# Interface substitutions in a minibinder against a Streptomyces DUF5753 protein

The target was a DUF5753 domain-containing protein from Streptomyces.

Target sequence: MGPDPAAEMMEDSFHREFVSQLRPFDMAQVSTPRYMSSIRMTPVRKSLEVWFHDLTIMETPPYPVAYTKLDLAFVEYQEAVLLTKGLRGWQYLFADVSLADPGMSDIGETLEQGFEVLPAIFPDDDFSPLIERLEARL

Starting binder sequence: SRKELLKRIKERVARFVRGFKGGDDELVKAAYELMKEIYKELKDNLNPKDVAESFVEAIKLLGQEAFAKGISEETIMRVFNAALDVKNN

The predicted pose of the binder on its target:
């Protein structure tokens, strides 16, 4: 994993340092939606942070605006991918965000529609814990 | 009526999946275009609440038909994620 290539283009020294610490490990495939999940590498040791960047959100001052810290360790992220089946926006179920906020309502609606349909397609899967996470953020 | 419109849309979705003969990437793209047409037709004929409910029903059938045809879980989710994104375009 290499540094986020956007780091060298940053004007703000704090934001530049933050972005330079990110190491992408999960990125959108060929099609939309486009996103990037990274681990954050810092000199001070604590559990490696996992950050999610929806690439459709324009990063503007005050930085970071488009990056969301996930309440998941790296291994937990991999497990969550399997549980959510990669449903668009699933990462937000593991972040301290409100999906009721006006800027997030499309993501909230997408997740609601996803969990309305997924149990009918995959009846052997239990989506209840994920639905609870969604409801907590609406 | 809403019931008649939804019935025709469901038949269209089922026919699309059952008759589709391309690879997975082509399926995802074609399904997205189909769902765009369906969403527009729903918006032109129904109130916003009924559009949302009917669109979800169409997506549900799309996924169920793909599953029944043996399309992989990964490809089904690609189709599904694309379809959910239609309302944002």
């Amino acid at each position: 994993m290499g540094p986020d290539p956007a780091a060298e283009m940053m004007e703000d020294s704090f934001h530049r340092e933050f972005v330079s610490q990110l190491r992408p490990f999960d990125m959108a495939q060929v099609s939309t939606p486009r996103y990037m999940s990274s681990i954050r590498m810092t000199p001070v040791r604590k559990s490696l942070e996992v950050w999610f960047h929806d690439l459709t959100i324009m990063e503007t001052p005050p930085y970071p605006v488009a990056y969301t810290k996930l309440d998941l360790a790296f291994v937990e992220y991999q497990e969550a991918v399997l549980l959510t089946k990669g449903l668009r926006g699933w990462q937000y179920l593991f972040a301290d965000v409100s999906l009721a906020d006006p800027g997030m309502s499309d993501i909230g609606e997408t997740l609601e529609q996803g969990f309305e349909v997924l149990p009918a397609i995959f009846p052997d899967d239990d989506f209840s814990p994920l639905i609870e996470r969604l409801e907590a953020r609406l | 009526s809403r019931k008649e419109l939804l019935k025709r849309i469901k038949e269209r979705v089922a026919r699309f999946v059952r008759g589709f003969k391309g690879g997975d990437d082509e399926l995802v793209k074609a399904a997205y275009e189909l769902m765009k047409e369906i969403y527009k037709e729903l918006k032109d004929n129904l109130n916003p609440k009924d559009v949302a409910e009917s669109f979800v029903e169409a997506i549900k059938l799309l996924g169920q038909e793909a599953f029944a045809k043996g399309i992989s879980e990964e490809t089904i989710m690609r189709v599904f994620n694309a379809a959910l994104d239609v309302k944002n375009n």

Nobody measured binding here; both the structures and the outcomes are computed predictions.

## Along binder helix 4

In the E73L mutant, predicted recognition of the target was poorer than in the starting design, which served as the first baseline. Binder Glu73 had formed a salt bridge with target Lys85 and rested against target Phe122. Leucine cannot pair with that charge, but the mutant could not be placed reliably on the target, so the cause of the loss remained uncertain.

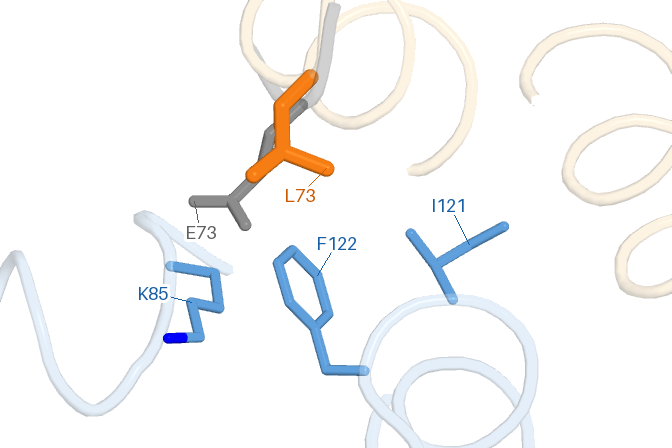
E73L near target Lys85, Ile121 and Phe122, with the old side chain in gray, the new one in orange and target residues in blue. The close-ups each come from a single predicted structure, whose polar contacts are dashed; the text counts only contacts that most of the models share.

For the binder in complex with the target, M77D was modelled as a strongly affinity-reducing change. Binder Met77 had nestled among target Lys85, Leu87, Leu118 and Phe122, and no convincing complex emerged with aspartate. A short, charged side chain would probably leave this largely hydrophobic patch unfilled while paying to shed its water.

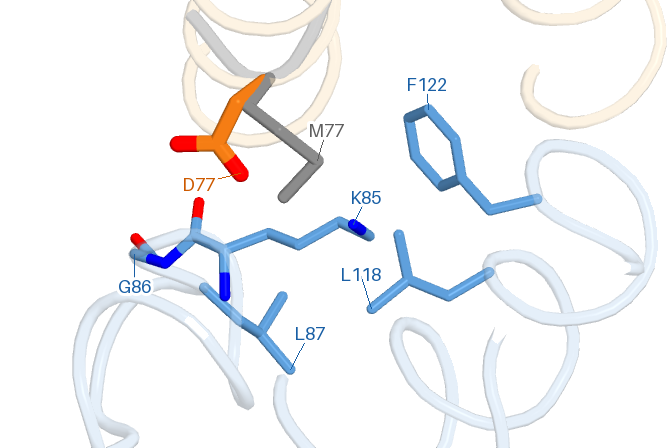
M77D laid onto the earlier design's pose, with target Lys85, Leu87, Leu118 and Phe122.

K87P was flagged for a possible loss of predicted affinity. Binder Lys87, near the C-terminus, had donated a hydrogen bond to target Thr110, whereas the mutant's binding mode was unclear. Proline cannot donate that bond and tends to disrupt helices, and either effect could have contributed.

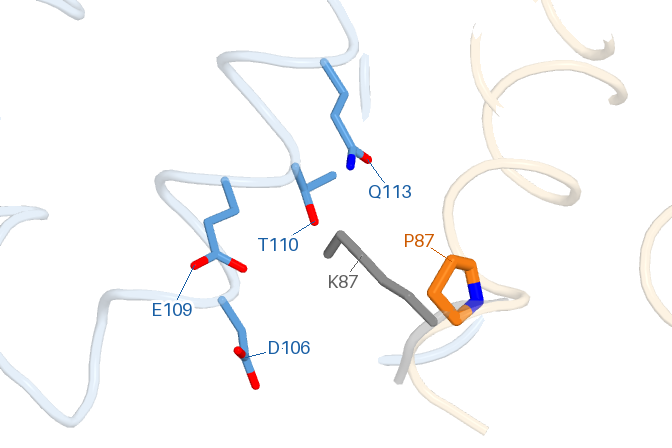
K87P beside target Asp106, Glu109, Thr110 and Gln113.

Given L84N, the model expected improved binding. Binder Leu84 had leaned on target Thr110 and Gln113, which the asparagine only grazed. Elsewhere, binder Asp85 gained a hydrogen bond to target Thr32, and binder Phe80 lost contact with target Leu118. An amide may have suited the two polar neighbors better than leucine did, or the benefit may have come from a small shift in fit. This mutant became the baseline.

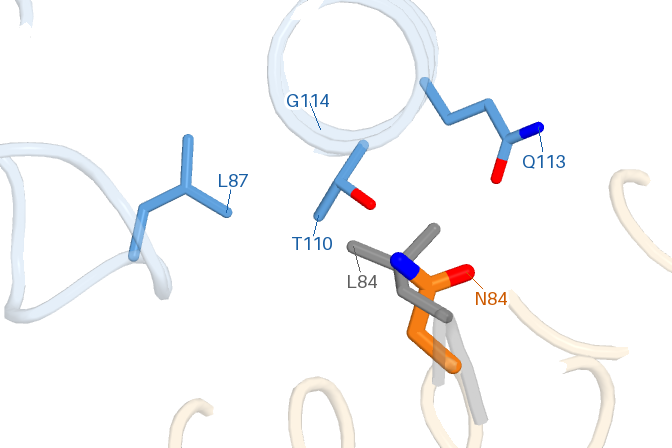
L84N with target Leu87, Thr110, Gln113 and Gly114.

## Charged side chains on helices 3 and 4

In the K60I mutant, modelled recognition of the target was far poorer than in the L84N baseline. Lys60, on binder helix 3, had lain across target Val117 and Ala120. Those nonpolar partners might seem to invite isoleucine, yet the mutant had no dependable placement. Lysine may have fitted because it offers a flexible hydrocarbon stem with a water-friendly tip, whereas isoleucine is shorter, branched and uncharged.

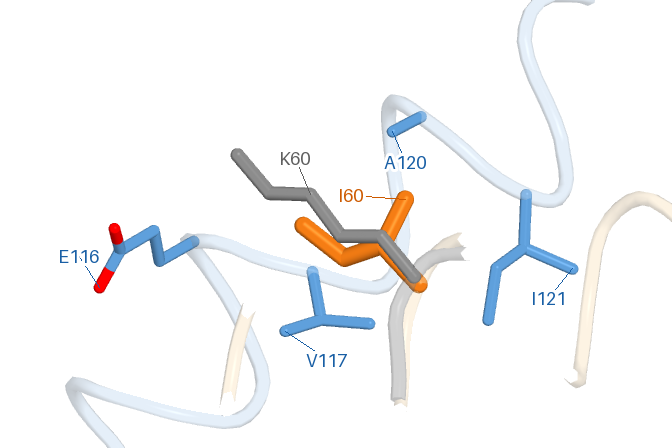
K60I superimposed on the earlier design's pose, with target Glu116, Val117, Ala120 and Ile121.

E73F came out as a change that sharply reduced the computed affinity of the complex. In the baseline, binder Glu73 paired with target Lys85 and touched target Phe122, although it also lay near the like charge of target Asp125. Phenylalanine removed both the attraction and the possible repulsion. Its ring may have been hard to accommodate, but there was no trustworthy structure to confirm that.

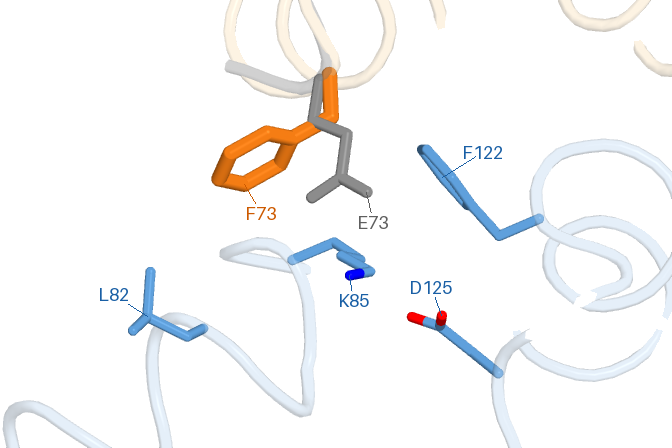
E73F among target Leu82, Lys85, Phe122 and Asp125.

The prediction flagged K60R as a possible affinity loss. Binder Arg60 kept the contacts with target Val117 and Ala120 and added a salt bridge to target Glu116. However, hydrogen bonds disappeared between binder Gln64 and the backbone of target Ala120, and between binder Asp85 and target Thr32. The new ion pair apparently did not repay those losses, which is a reason to inspect the whole interface after even a conservative substitution.

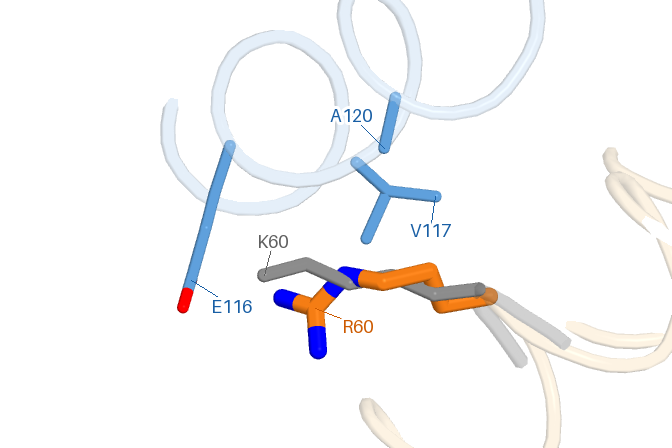
K60R next to target Glu116, Val117 and Ala120.

## The hydrophobic center

With M77Y, binding was expected to be greatly diminished, and the model could not settle on a bound arrangement. Tyrosine has plenty of nonpolar surface, but it is rigid, broad and tipped with a hydroxyl. The flexible chain of binder Met77 probably followed the contours of target Leu87, Leu118 and Phe122 in a way the ring could not.

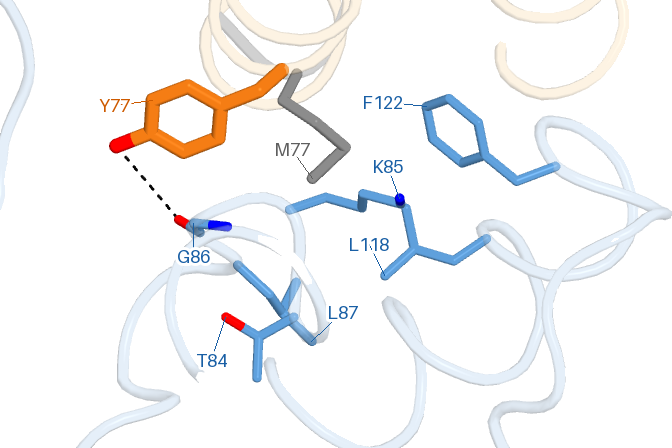
M77Y surrounded by target Thr84, Lys85, Gly86, Leu87, Leu118 and Phe122.

In the F80D mutant, predicted recognition of the target was much poorer. Phe80, on binder helix 4, had covered target Leu87, Gly114 and Val117, while the mutant's contacts could not be assigned reliably. None of those target residues offers a charge partner, so trading hydrophobic contact for a carboxylate was the likely problem.

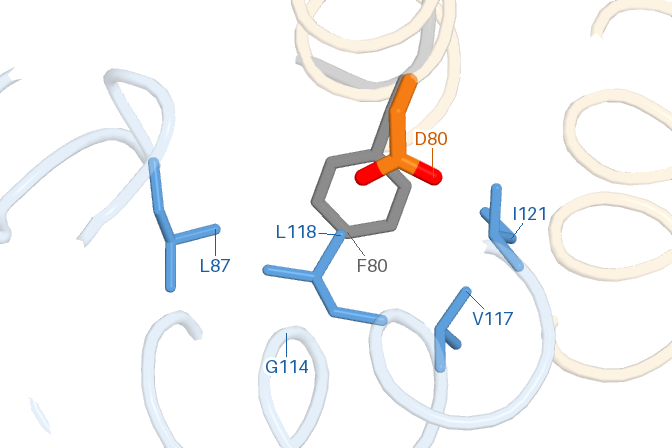
F80D overlaid on the earlier design's pose, with target Leu87, Gly114, Val117, Leu118 and Ile121.

For the modelled complex, M77N was a severely affinity-reducing substitution, again without a credible docking geometry. Asparagine is neutral, so charge alone was unlikely to explain the earlier aspartate result. Together, the substitutions at binder position 77 suggested that the patch around target Leu87, Leu118 and Phe122 preferred something long, pliable and nonpolar. The baseline still carried only L84N.

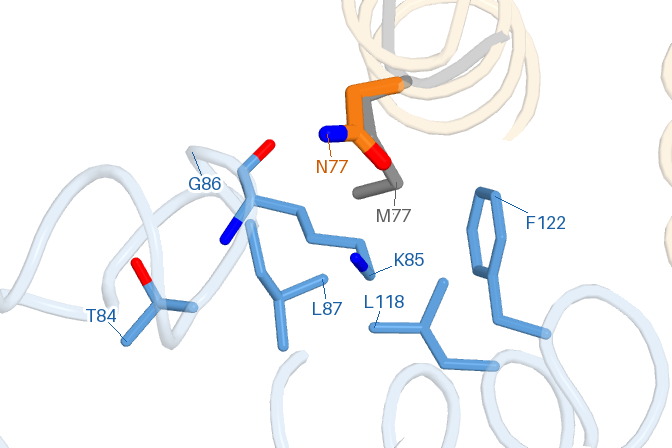
M77N laid onto the earlier design's pose, with target Lys85, Leu87, Leu118 and Phe122.

## Around target Ile121 and Phe122

F67K drew a flag for a possible gain in predicted affinity. Phe67, on binder helix 3, had sat against target Phe122; the lysine instead made a hydrogen bond to the backbone of target Ile121. Binder Ile59 also gained contact with target Val117, as did binder Asn84 with target Gln113. Target Ile121 lies at the end of a helix, where backbone carbonyls often lack partners, which may explain why a positively charged donor suited it. The baseline now carried L84N and F67K.

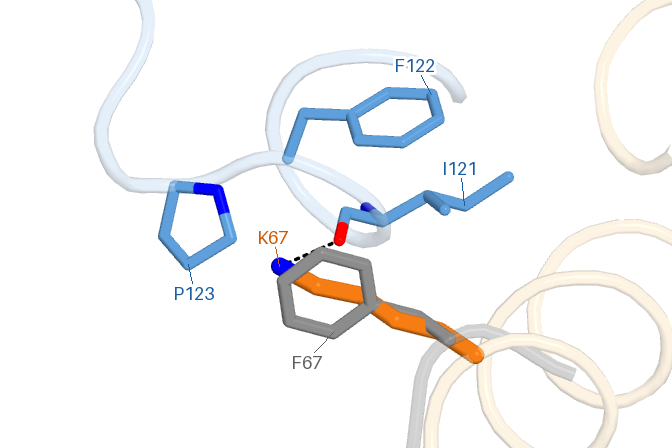
F67K alongside target Ile121, Phe122 and Pro123.

Given E73I, the model expected essentially unaltered binding, and the substitution was not kept. Binder Ile73 still touched target Phe122, but the salt bridge to target Lys85 was gone, as was the contact between binder Ile76 and target Phe122. The bridge therefore seemed dispensable in this baseline. The contacts did not explain why isoleucine was tolerated when leucine and phenylalanine were not, and each had been tried in a different background.

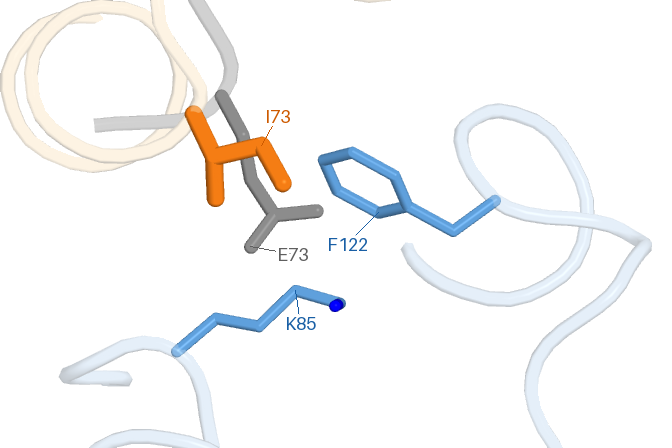
E73I with target Lys85 and Phe122.

## The target helix at Val117 and the neighboring loop

When K60R was made in the L84N/F67K baseline, predicted recognition of the target stayed about the same. Binder Arg60 again bridged to target Glu116 while touching target Val117 and Ala120. This time binder Val56, Ile59 and Asn84 lost their respective contacts with target Glu116, Val117 and Gln113. Gain and losses seemed to cancel, so the cost of this substitution depended on its background. Binder Lys60 stayed.

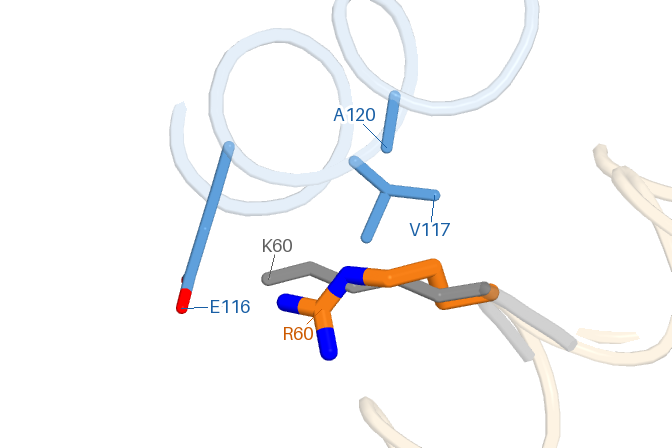
K60R facing target Glu116, Val117 and Ala120.

In the bound complex, E73R was computed to be an affinity-reducing change. Binder Arg73 still reached target Lys85 and Phe122, but it put a positive charge beside that lysine, and binder Asn84 lost contact with target Gln113. Since isoleucine had been tolerated in the same baseline, introducing repulsion plausibly mattered more than removing the salt bridge.

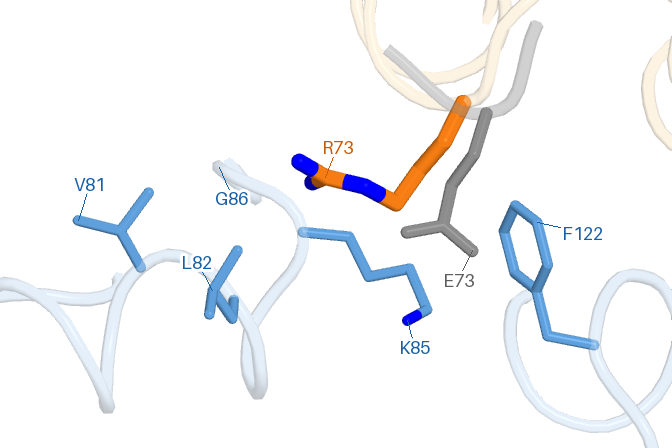
E73R near target Val81, Leu82, Lys85, Gly86 and Phe122.

K60F was flagged for a possible large loss of modelled affinity. Binder Lys60 had contacted target Val117 and Ala120, but no well-defined complex was obtained with phenylalanine. Both hydrophobic replacements had fared much worse than arginine, suggesting a preference for a long, flexible, positive side chain, perhaps because target Glu116 was close.

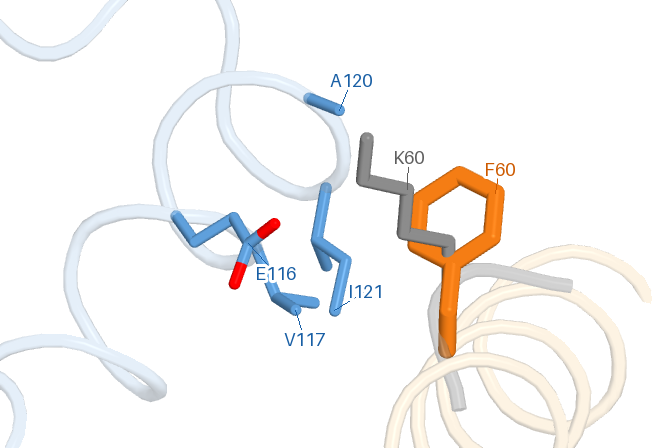
K60F beside target Glu116, Val117, Ala120 and Ile121.

With F80I, binding was expected to improve. Binder Phe80 had touched target Leu87, Gly114 and Val117; isoleucine kept only Val117 of these and picked up target Ile121. Binder Asn84 no longer lay snugly against target Gln113, though a hydrogen bond linked them. Read alongside F80D, this suggested that the site needed hydrophobicity but not an aromatic ring, and that a compact, branched side chain sat better against the target helix. F80I was kept.

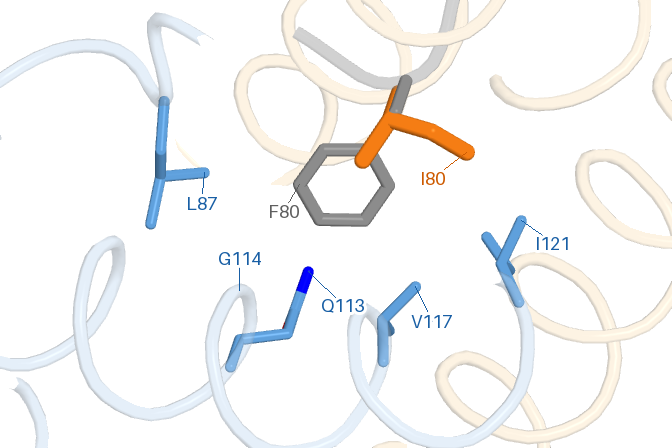
F80I with target Leu87, Gln113, Gly114, Val117 and Ile121.

## The interface as a whole

The best design combined L84N, F67K and F80I. It ranked far above the start, and its interface was predicted with confidence.

Final binder sequence: SRKELLKRIKERVARFVRGFKGGDDELVKAAYELMKEIYKELKDNLNPKDVAESFVEAIKLLGQEAKAKGISEETIMRVINAANDVKNN

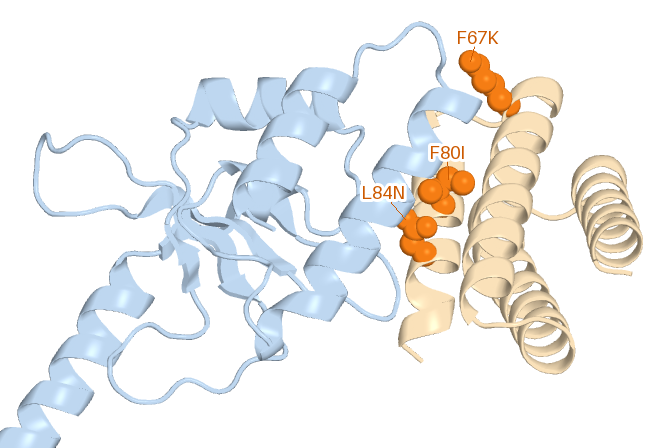
The whole final complex, with the target in pale blue, the binder in pale orange and the side chains that differ from the start as orange spheres.

The predictions favored a hydrophobic center supplied by binder helix 4, with flexible Met77 against target Leu87, Leu118 and Phe122, and compact Ile80 against target Val117 and Ile121. From binder helix 3, Val56, Ile59 and a long, positive Lys60 covered the target helix between Gln113 and Ala120.

Around that center, they favored polar side chains with specific partners: binder Lys67 for the backbone of target Ile121, and binder Asn84 for target Gln113. Binder Glu73 paired with target Lys85, although isoleucine did about as well in the one background tried. Binder Gln64 bonded to the target backbone at Ala120, binder Asn81 did so at Gly86 and Arg88, and binder Asp85 formed a salt bridge with target Arg88. Those three positions were never varied, so their importance was untested.

On the binder, the predictions argued most strongly against short polar residues or tyrosine at 77, aspartate at 80, hydrophobic replacements at 60 and phenylalanine at 73. They also disfavored leucine or arginine at 73 and proline at 87.